The target is a DUF1002 domain-containing protein from Staphylococcus.

Target sequence: MNLKNPPQYTNAAISAGVQNANIKIASIDQVTGEGALSGIFKSYEKNGNALNQNDINNAQEEMNQLATISEENKNQKGYSDEVLNHAVAKMKEEIASQKQDNKNLDNQQINNIVDKELKDSGLIKVLSDKQITVINNIMINVSNSEIMNQDPKSFEKQADSLKSSIKDKAGGLVDKAKSLDTQENRNFLQKIWDFIVNFFQWIYNSVMRLINF

Starting binder, the first template: DGINVTVLEYDEEELLAILNDDDDDDDTKIRKLRKALGLSDDEEFVVIRFGKNDYALVYIKIV

Here is the predicted structure of the unmutated complex.
Amino acid sequence: MNLKNPPQYTNAAISAGVQNANIKIASIDQVTGEGALSGIFKSYEKNGNALNQNDINNAQEEMNQLATISEENKNQKGYSDEVLNHAVAKMKEEIASQKQDNKNLDNQQINNIVDKELKDSGLIKVLSDKQITVINNIMINVSNSEIMNQDPKSFEKQADSLKSSIKDKAGGLVDKAKSLDTQENRNFLQKIWDFIVNFFQWIYNSVMRLINF
Amino acid sequence: DGINVTVLEYDEEELLAILNDDDDDDDTKIRKLRKALGLSDDEEFVVIRFGKNDYALVYIKIV
Repeated sequence: MNLKNPPQYTNAAISAGVQNANIKIASIDQVTGEGALSGIFKSYEKNGNALNQNDINNAQEEMNQLATISEENKNQKGYSDEVLNHAVAKMKEEIASQKQDNKNLDNQQINNIVDKELKDSGLIKVLSDKQITVINNIMINVSNSEIMNQDPKSFEKQADSLKSSIKDKAGGLVDKAKSLDTQENRNFLQKIWDFIVNFFQWIYNSVMRLINF
Repeated sequence: DGINVTVLEYDEEELLAILNDDDDDDDTKIRKLRKALGLSDDEEFVVIRFGKNDYALVYIKIV
């Protein structure tokens, strides 16, 4: 079973309406991402916090669909889970921001937000049309969720916090790469991608530093 | 503010031995699991079983 990284769980928890929580997870043997996420929701509710069942169901579907996209692209040049999770958090933040001004965002407006963030992240060149459609549908469900309608400002804060935490890790690697001269940067995206993959494998085998934020 | 997720380090054989000990009641199992995971006495967690040896253990603290 592949090890799940914390931003993936955090993205789904935000969609379900989890707010302001420190979460510690241990999973044994073949626990799926859906299984671990179910544990998060049950623990949150045990602490006296109600979640909307439709939001829970949508968050579990989101987790499964993003995990599928991750698996389908795990060997694709230009893809990383950090980039995907950062883009998704930014989409959620932007939807929540716009919902504060206009509760009736239509599907075209949601698709435009998704398209912009996929372009800004470079994922538009990596993901298939089918995968982009899946992401569009995830964000339409997020936009229509009970938590988004009840408290888009708080939702925005959770999404912004996740976005910022991922950006700091990814930004450091990109900024270091940009300090090299322009001629050496022609293959640098490939070198960064190779370095990140090797670094994650080394960390996973030794210390799991990146996974523990 | 926000949501912070940590993946705990653990000895899988130790956790499974605790979970599968039919002589222990649930309260005893929880106490042993808390010790094995390095959690304090006031850190409440939930155990979810998905299959014979498939478990998730989740601690959450609202901040």

Every structure and outcome here is a computed prediction, and no binding has been measured.

## Mutant 1

Q: What does Y59F do to the starting binder?

A: Predicted affinity is essentially unchanged, and the template stays. Either ring lies against target Lys24 while the two backbones hydrogen-bond, so the hydroxyl appears dispensable.

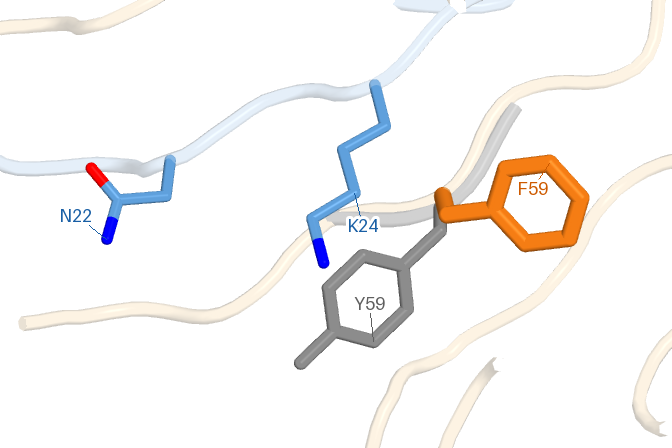
Y59F beside target Asn22 and Lys24, with the old side chain gray, the new one orange and target residues blue. Dashes in these pictures mark polar contacts in a single prediction; only those that persist from model to model count as bonds in the text.

## Mutant 2

Q: How does the loop mutation Y10P fare?

A: Predicted affinity increases, and this becomes the template. Pro10 keeps the contact with target Ala26 but gives up a hydrogen bond to the target's Ser27 backbone. Binder Ile3 and Val5 gain contacts along a target helix. Proline may help by stiffening the loop.

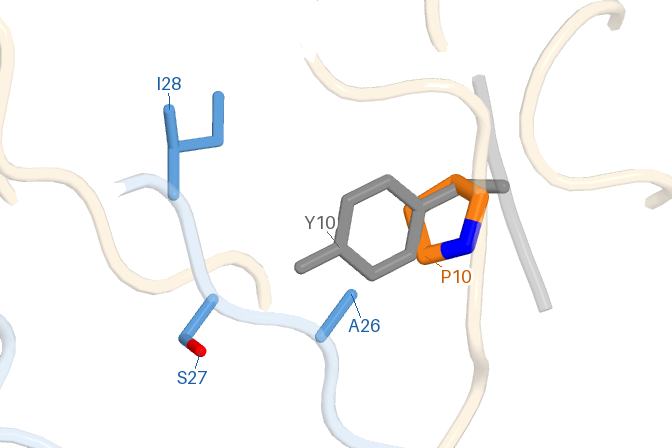
Y10P near target Ala26, Ser27 and Ile28.

## Mutant 3

Q: What follows from Y59F + I60M in the binder's third strand?

A: The mutant is a better predicted binder, and both mutations are kept. Phe59 behaves as tyrosine does. The longer, flexible Met60 retains target Ala21, Ile23, Ser43 and Tyr44 and also reaches Ile40. Since Y59F alone is neutral in the starting binder, better filling of this largely nonpolar pocket is the likelier cause.

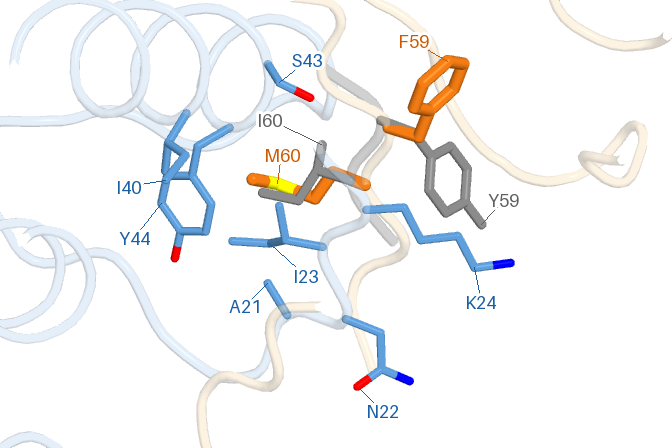
Y59F + I60M among target Ile23, Lys24, Ile40 and Tyr44.

## Mutant 4

Q: What is the effect of I3A + D54R?

A: Predicted affinity decreases. Ala3 loses isoleucine's packing against target Thr10 and Val18, though its backbone bonds to target Gln158. Arg54 removes a like-charge pairing with target Asp29, which ought to help, so the lost packing is the more plausible cost. Neither mutation is tested alone.

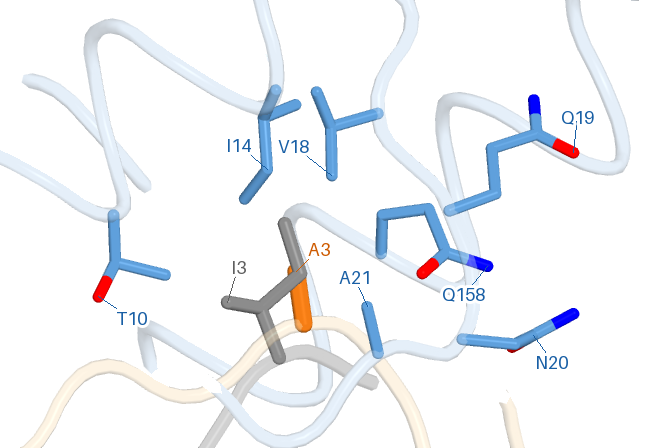
I3A near target Thr10, Val18 and Gln158.

## Mutant 5

Q: How does F50M + Y55E compare with the template?

A: It is much less likely to bind, by the model. Met50 keeps target Gly35 but loses Val31. Binder Tyr55 rests on target Ile28 and pairs with its backbone, whereas Glu55 only grazes that area. Together the mutations seem to loosen the hold on this target loop.

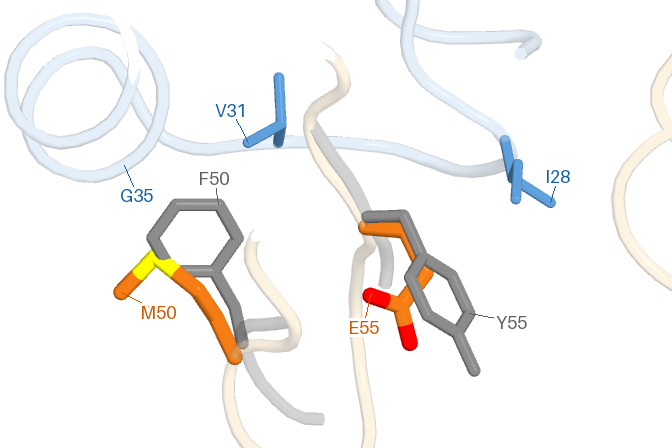
F50M + Y55E with target Ile28, Val31 and Gly35.

## Mutant 6

Q: What happens with I3V, in the binder's first strand?

A: Predicted affinity holds about level, and the template is retained. Val3 still meets target Thr10 and Val18 and adds Ile14 and Gln19. A smaller branched hydrophobe apparently suffices in this background.

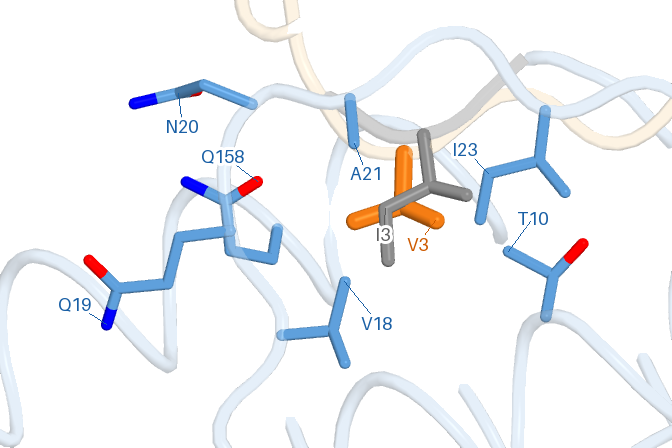
I3V beside target Thr10, Val18 and Gln19.

## Mutant 7

Q: What does I3E + L15F bring?

A: The pair is computed to be strongly unfavorable. The binder cannot be placed reliably, so its new contacts are unknown. In the template, Ile3 touches target Thr10 and Val18, and Leu15 touches target Ile28. Burying a charge at the first site or crowding the second could be responsible.

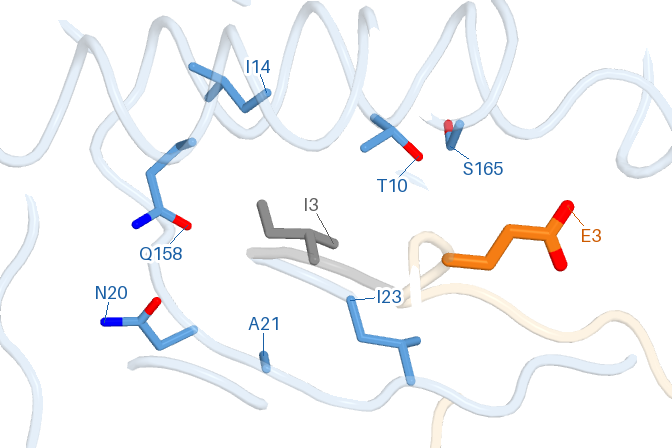
I3E, overlaid on the template's pose, near target Thr10, Ile14 and Ile23.

## Mutant 8

Q: How do two prolines, V5P + E43P, affect the binder?

A: They make it a poorer predicted binder. Val5 contacts target Pro6, Tyr9 and Ile23, but Pro5 keeps only Pro6. Pro43 gives up glutamate's salt bridge to target Lys24. Proline also lacks a backbone NH and may distort the binder's first strand, though the effects cannot be separated.

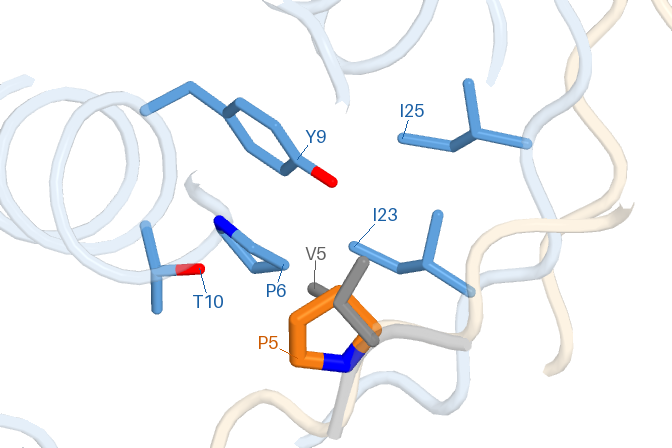
V5P with target Pro6, Tyr9 and Ile23.

## Mutant 9

Q: What results from V46Y + K61H?

A: Predicted affinity decreases sharply. Binder Val46 lies against target Lys42 and Ser43; Tyr46 keeps Ser43 but trades Lys42 for target Lys46 and Asn47. His61 preserves the backbone pairing with target Asn22. Binder Asn4, Glu44 and Phe45 lose interactions, so the bulky tyrosine may displace its neighbors, although histidine could contribute.

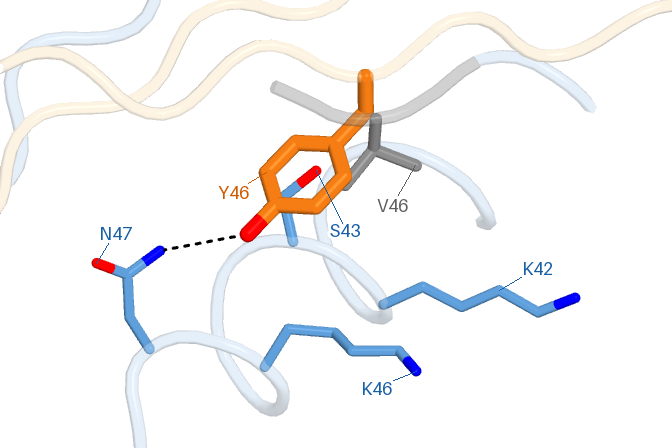
V46Y against target Lys42, Ser43, Lys46 and Asn47.

## Mutant 10

Q: Where does L15I + M60F lead?

A: The model finds it far less likely to bind and gives no dependable arrangement of the complex. A rigid ring may not fit the pocket that Met60 fills between target Ile23, Ile40 and Tyr44. Alternatively, beta-branched Ile15 may disturb the binder helix that meets target Ile28.

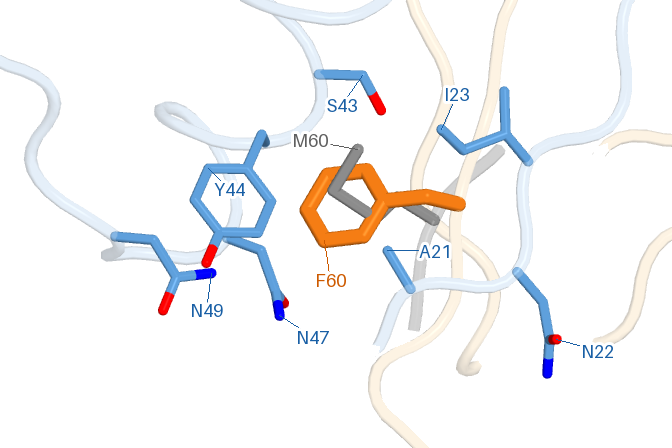
M60F near target Ala21, Ile23, Ser43 and Tyr44.

## Mutant 11

Q: What does G2W + I3H do at the binder's N-terminus?

A: It gives a much poorer predicted binder, whose position on the target is uncertain. In the template, the Gly2 backbone bonds to target Asn20 and Ala21. Tryptophan may hinder that close approach, and the more polar histidine may be ill suited to Ile3's place beside target Val18.

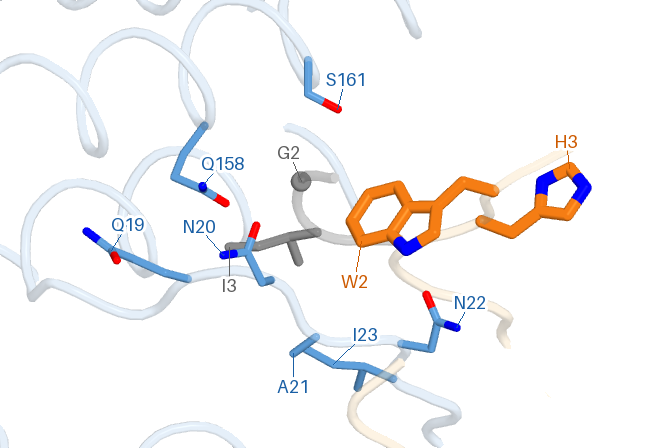
G2W + I3H, overlaid on the template's pose, near target Asn20, Ala21 and Gln158.

## Mutant 12

Q: How does E12V + L57Y turn out?

A: It is computed to be highly unfavorable. Glu12 touches target Ile28 and bonds to the target's Asp29 backbone, while Val12 scarcely reaches Ile28. Tyr57 keeps leucine's contacts with target Ala26 and Ile28, yet binder Leu39 and Glu43 lose packing on target Lys24. The lost bond or rearrangement around the larger ring might be the cause.

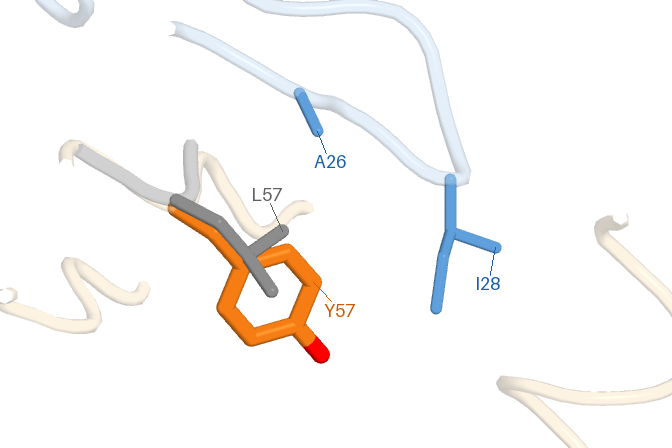
L57Y beside target Ala26 and Ile28.

## Mutant 13

Q: What is the outcome of G2L + I3W?

A: There is a large decrease in predicted affinity. Trp3 touches more of the target than isoleucine does, adding Ala13, Ile14, Ala21 and Ile23. However, binder position 2 loses its hydrogen bond to target Asn20, and binder Asn4 its side-chain bond to target Asn22. The extra bulk may strain the paired strands.

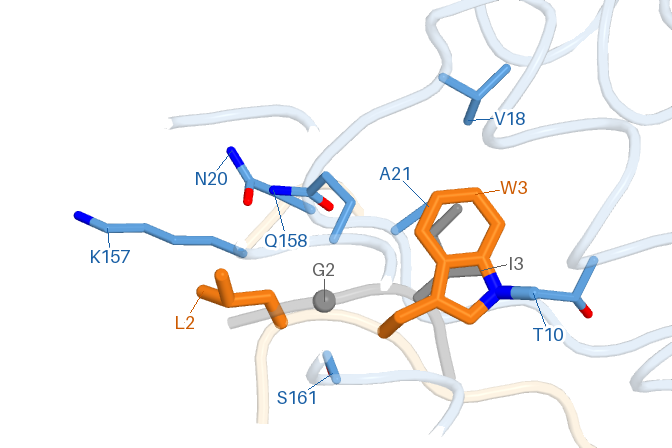
G2L + I3W among target Thr10, Val18, Asn20 and Ser161.

## Mutant 14

Q: What comes of I48E + Y55N?

A: By the model, this mutant is more likely to bind, and it becomes the template. Where Ile48 rests on target Gly39 and Lys42, Glu48 forms salt bridges with target Lys42 and Lys46. Asn55 loses the ring's packing but keeps the backbone pairing with target Ile28 and bonds to target Asp29. These polar gains plausibly outweigh binder Glu43's lost salt bridge to target Lys24, though neither mutation can be credited alone.

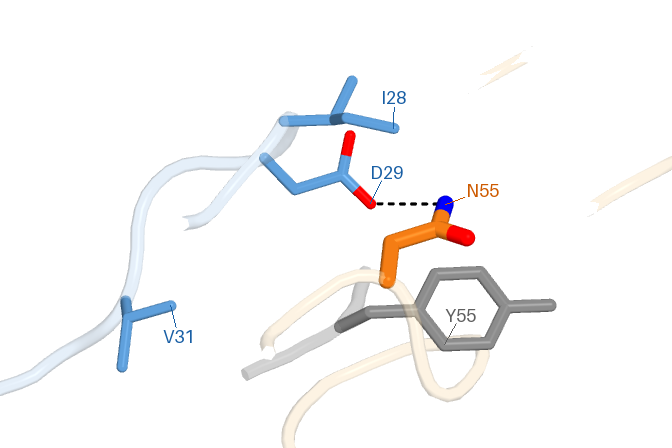
Y55N with target Ile28, Asp29 and Val31.

## Mutant 15

Q: How does I3V behave on this template?

A: Here it is computed to be unfavorable, so Ile3 stays. Both residues touch target Thr10, Ile14, Val18 and Gln19, and the contacts do not explain the drop. Comparison with mutant 6 suggests that a mutation's effect depends on its background.

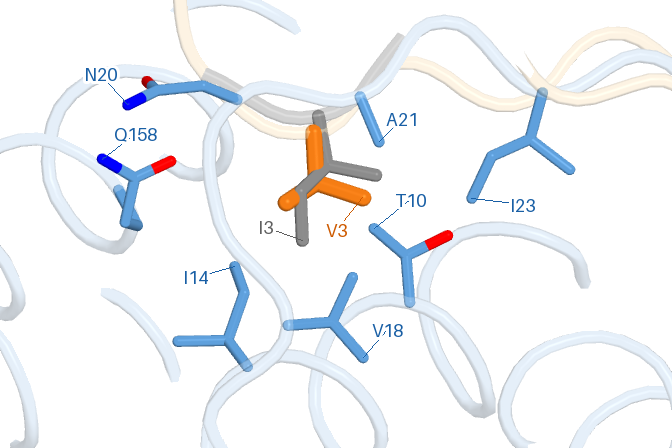
I3V near target Thr10, Ile14 and Val18.

## Mutant 16

Q: What about I3V + A56D?

A: Predicted affinity decreases steeply. Val3 keeps isoleucine's partners, but whereas Ala56 sits against target Ser27, Asp56 brings a negative charge close to target Asp29. The binder shifts, and its Leu37 and Leu39 lose their target contacts. Since I3V alone costs less, A56D probably adds the rest, perhaps through repulsion.

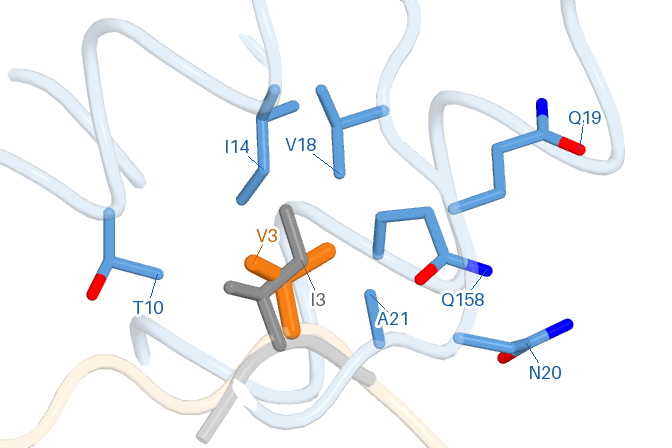
I3V with target Thr10, Ile14, Val18 and Gln19.

## The resulting design

The best design is mutant 14, which carries Y10P + I48E + Y55N + Y59F + I60M. It is a far better predicted binder than the start, with a confidently modelled interface.

Final sequence: DGINVTVLEPDEEELLAILNDDDDDDDTKIRKLRKALGLSDDEEFVVERFGKNDNALVFMKIV

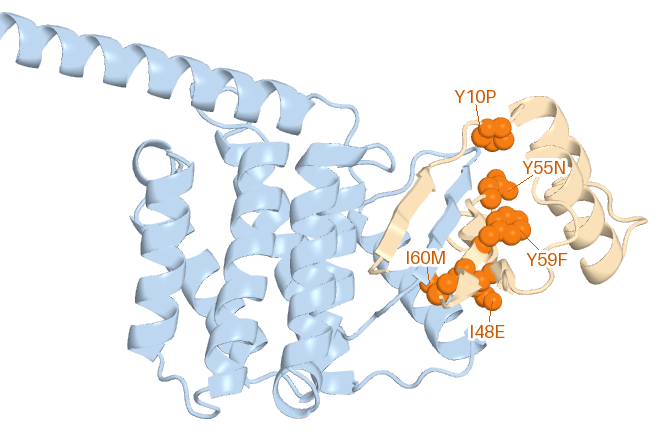
The whole final complex, with the target pale blue, the binder pale orange and side chains that differ from the start as orange spheres.

The predictions favor a binder whose first and third strands pair, backbone to backbone, with the target stretch from Asn20 to Ile28. Moderately sized hydrophobes support that pairing: binder Ile3 against target Thr10, Ile14 and Val18, binder Val5 against target Pro6, Tyr9 and Ile23, and a flexible binder Met60 reaching target Ile40. Binder position 59 accepts phenylalanine or tyrosine.

Around target residues 26 to 31, the favored binder has Pro10, Leu15, an aromatic Phe50, a neutral polar Asn55 and a small Ala56. Negative charge appears to suit binder position 48, facing target Lys42 and Lys46.

The predictions argue against acidic residues at binder positions 3, 55 and 56, proline in the first strand, bulk at position 2, and aromatic rings at 3, 15, 46, 57 and 60. Most of these cautions come from paired mutations, so they are firmer for the combinations than for any single position.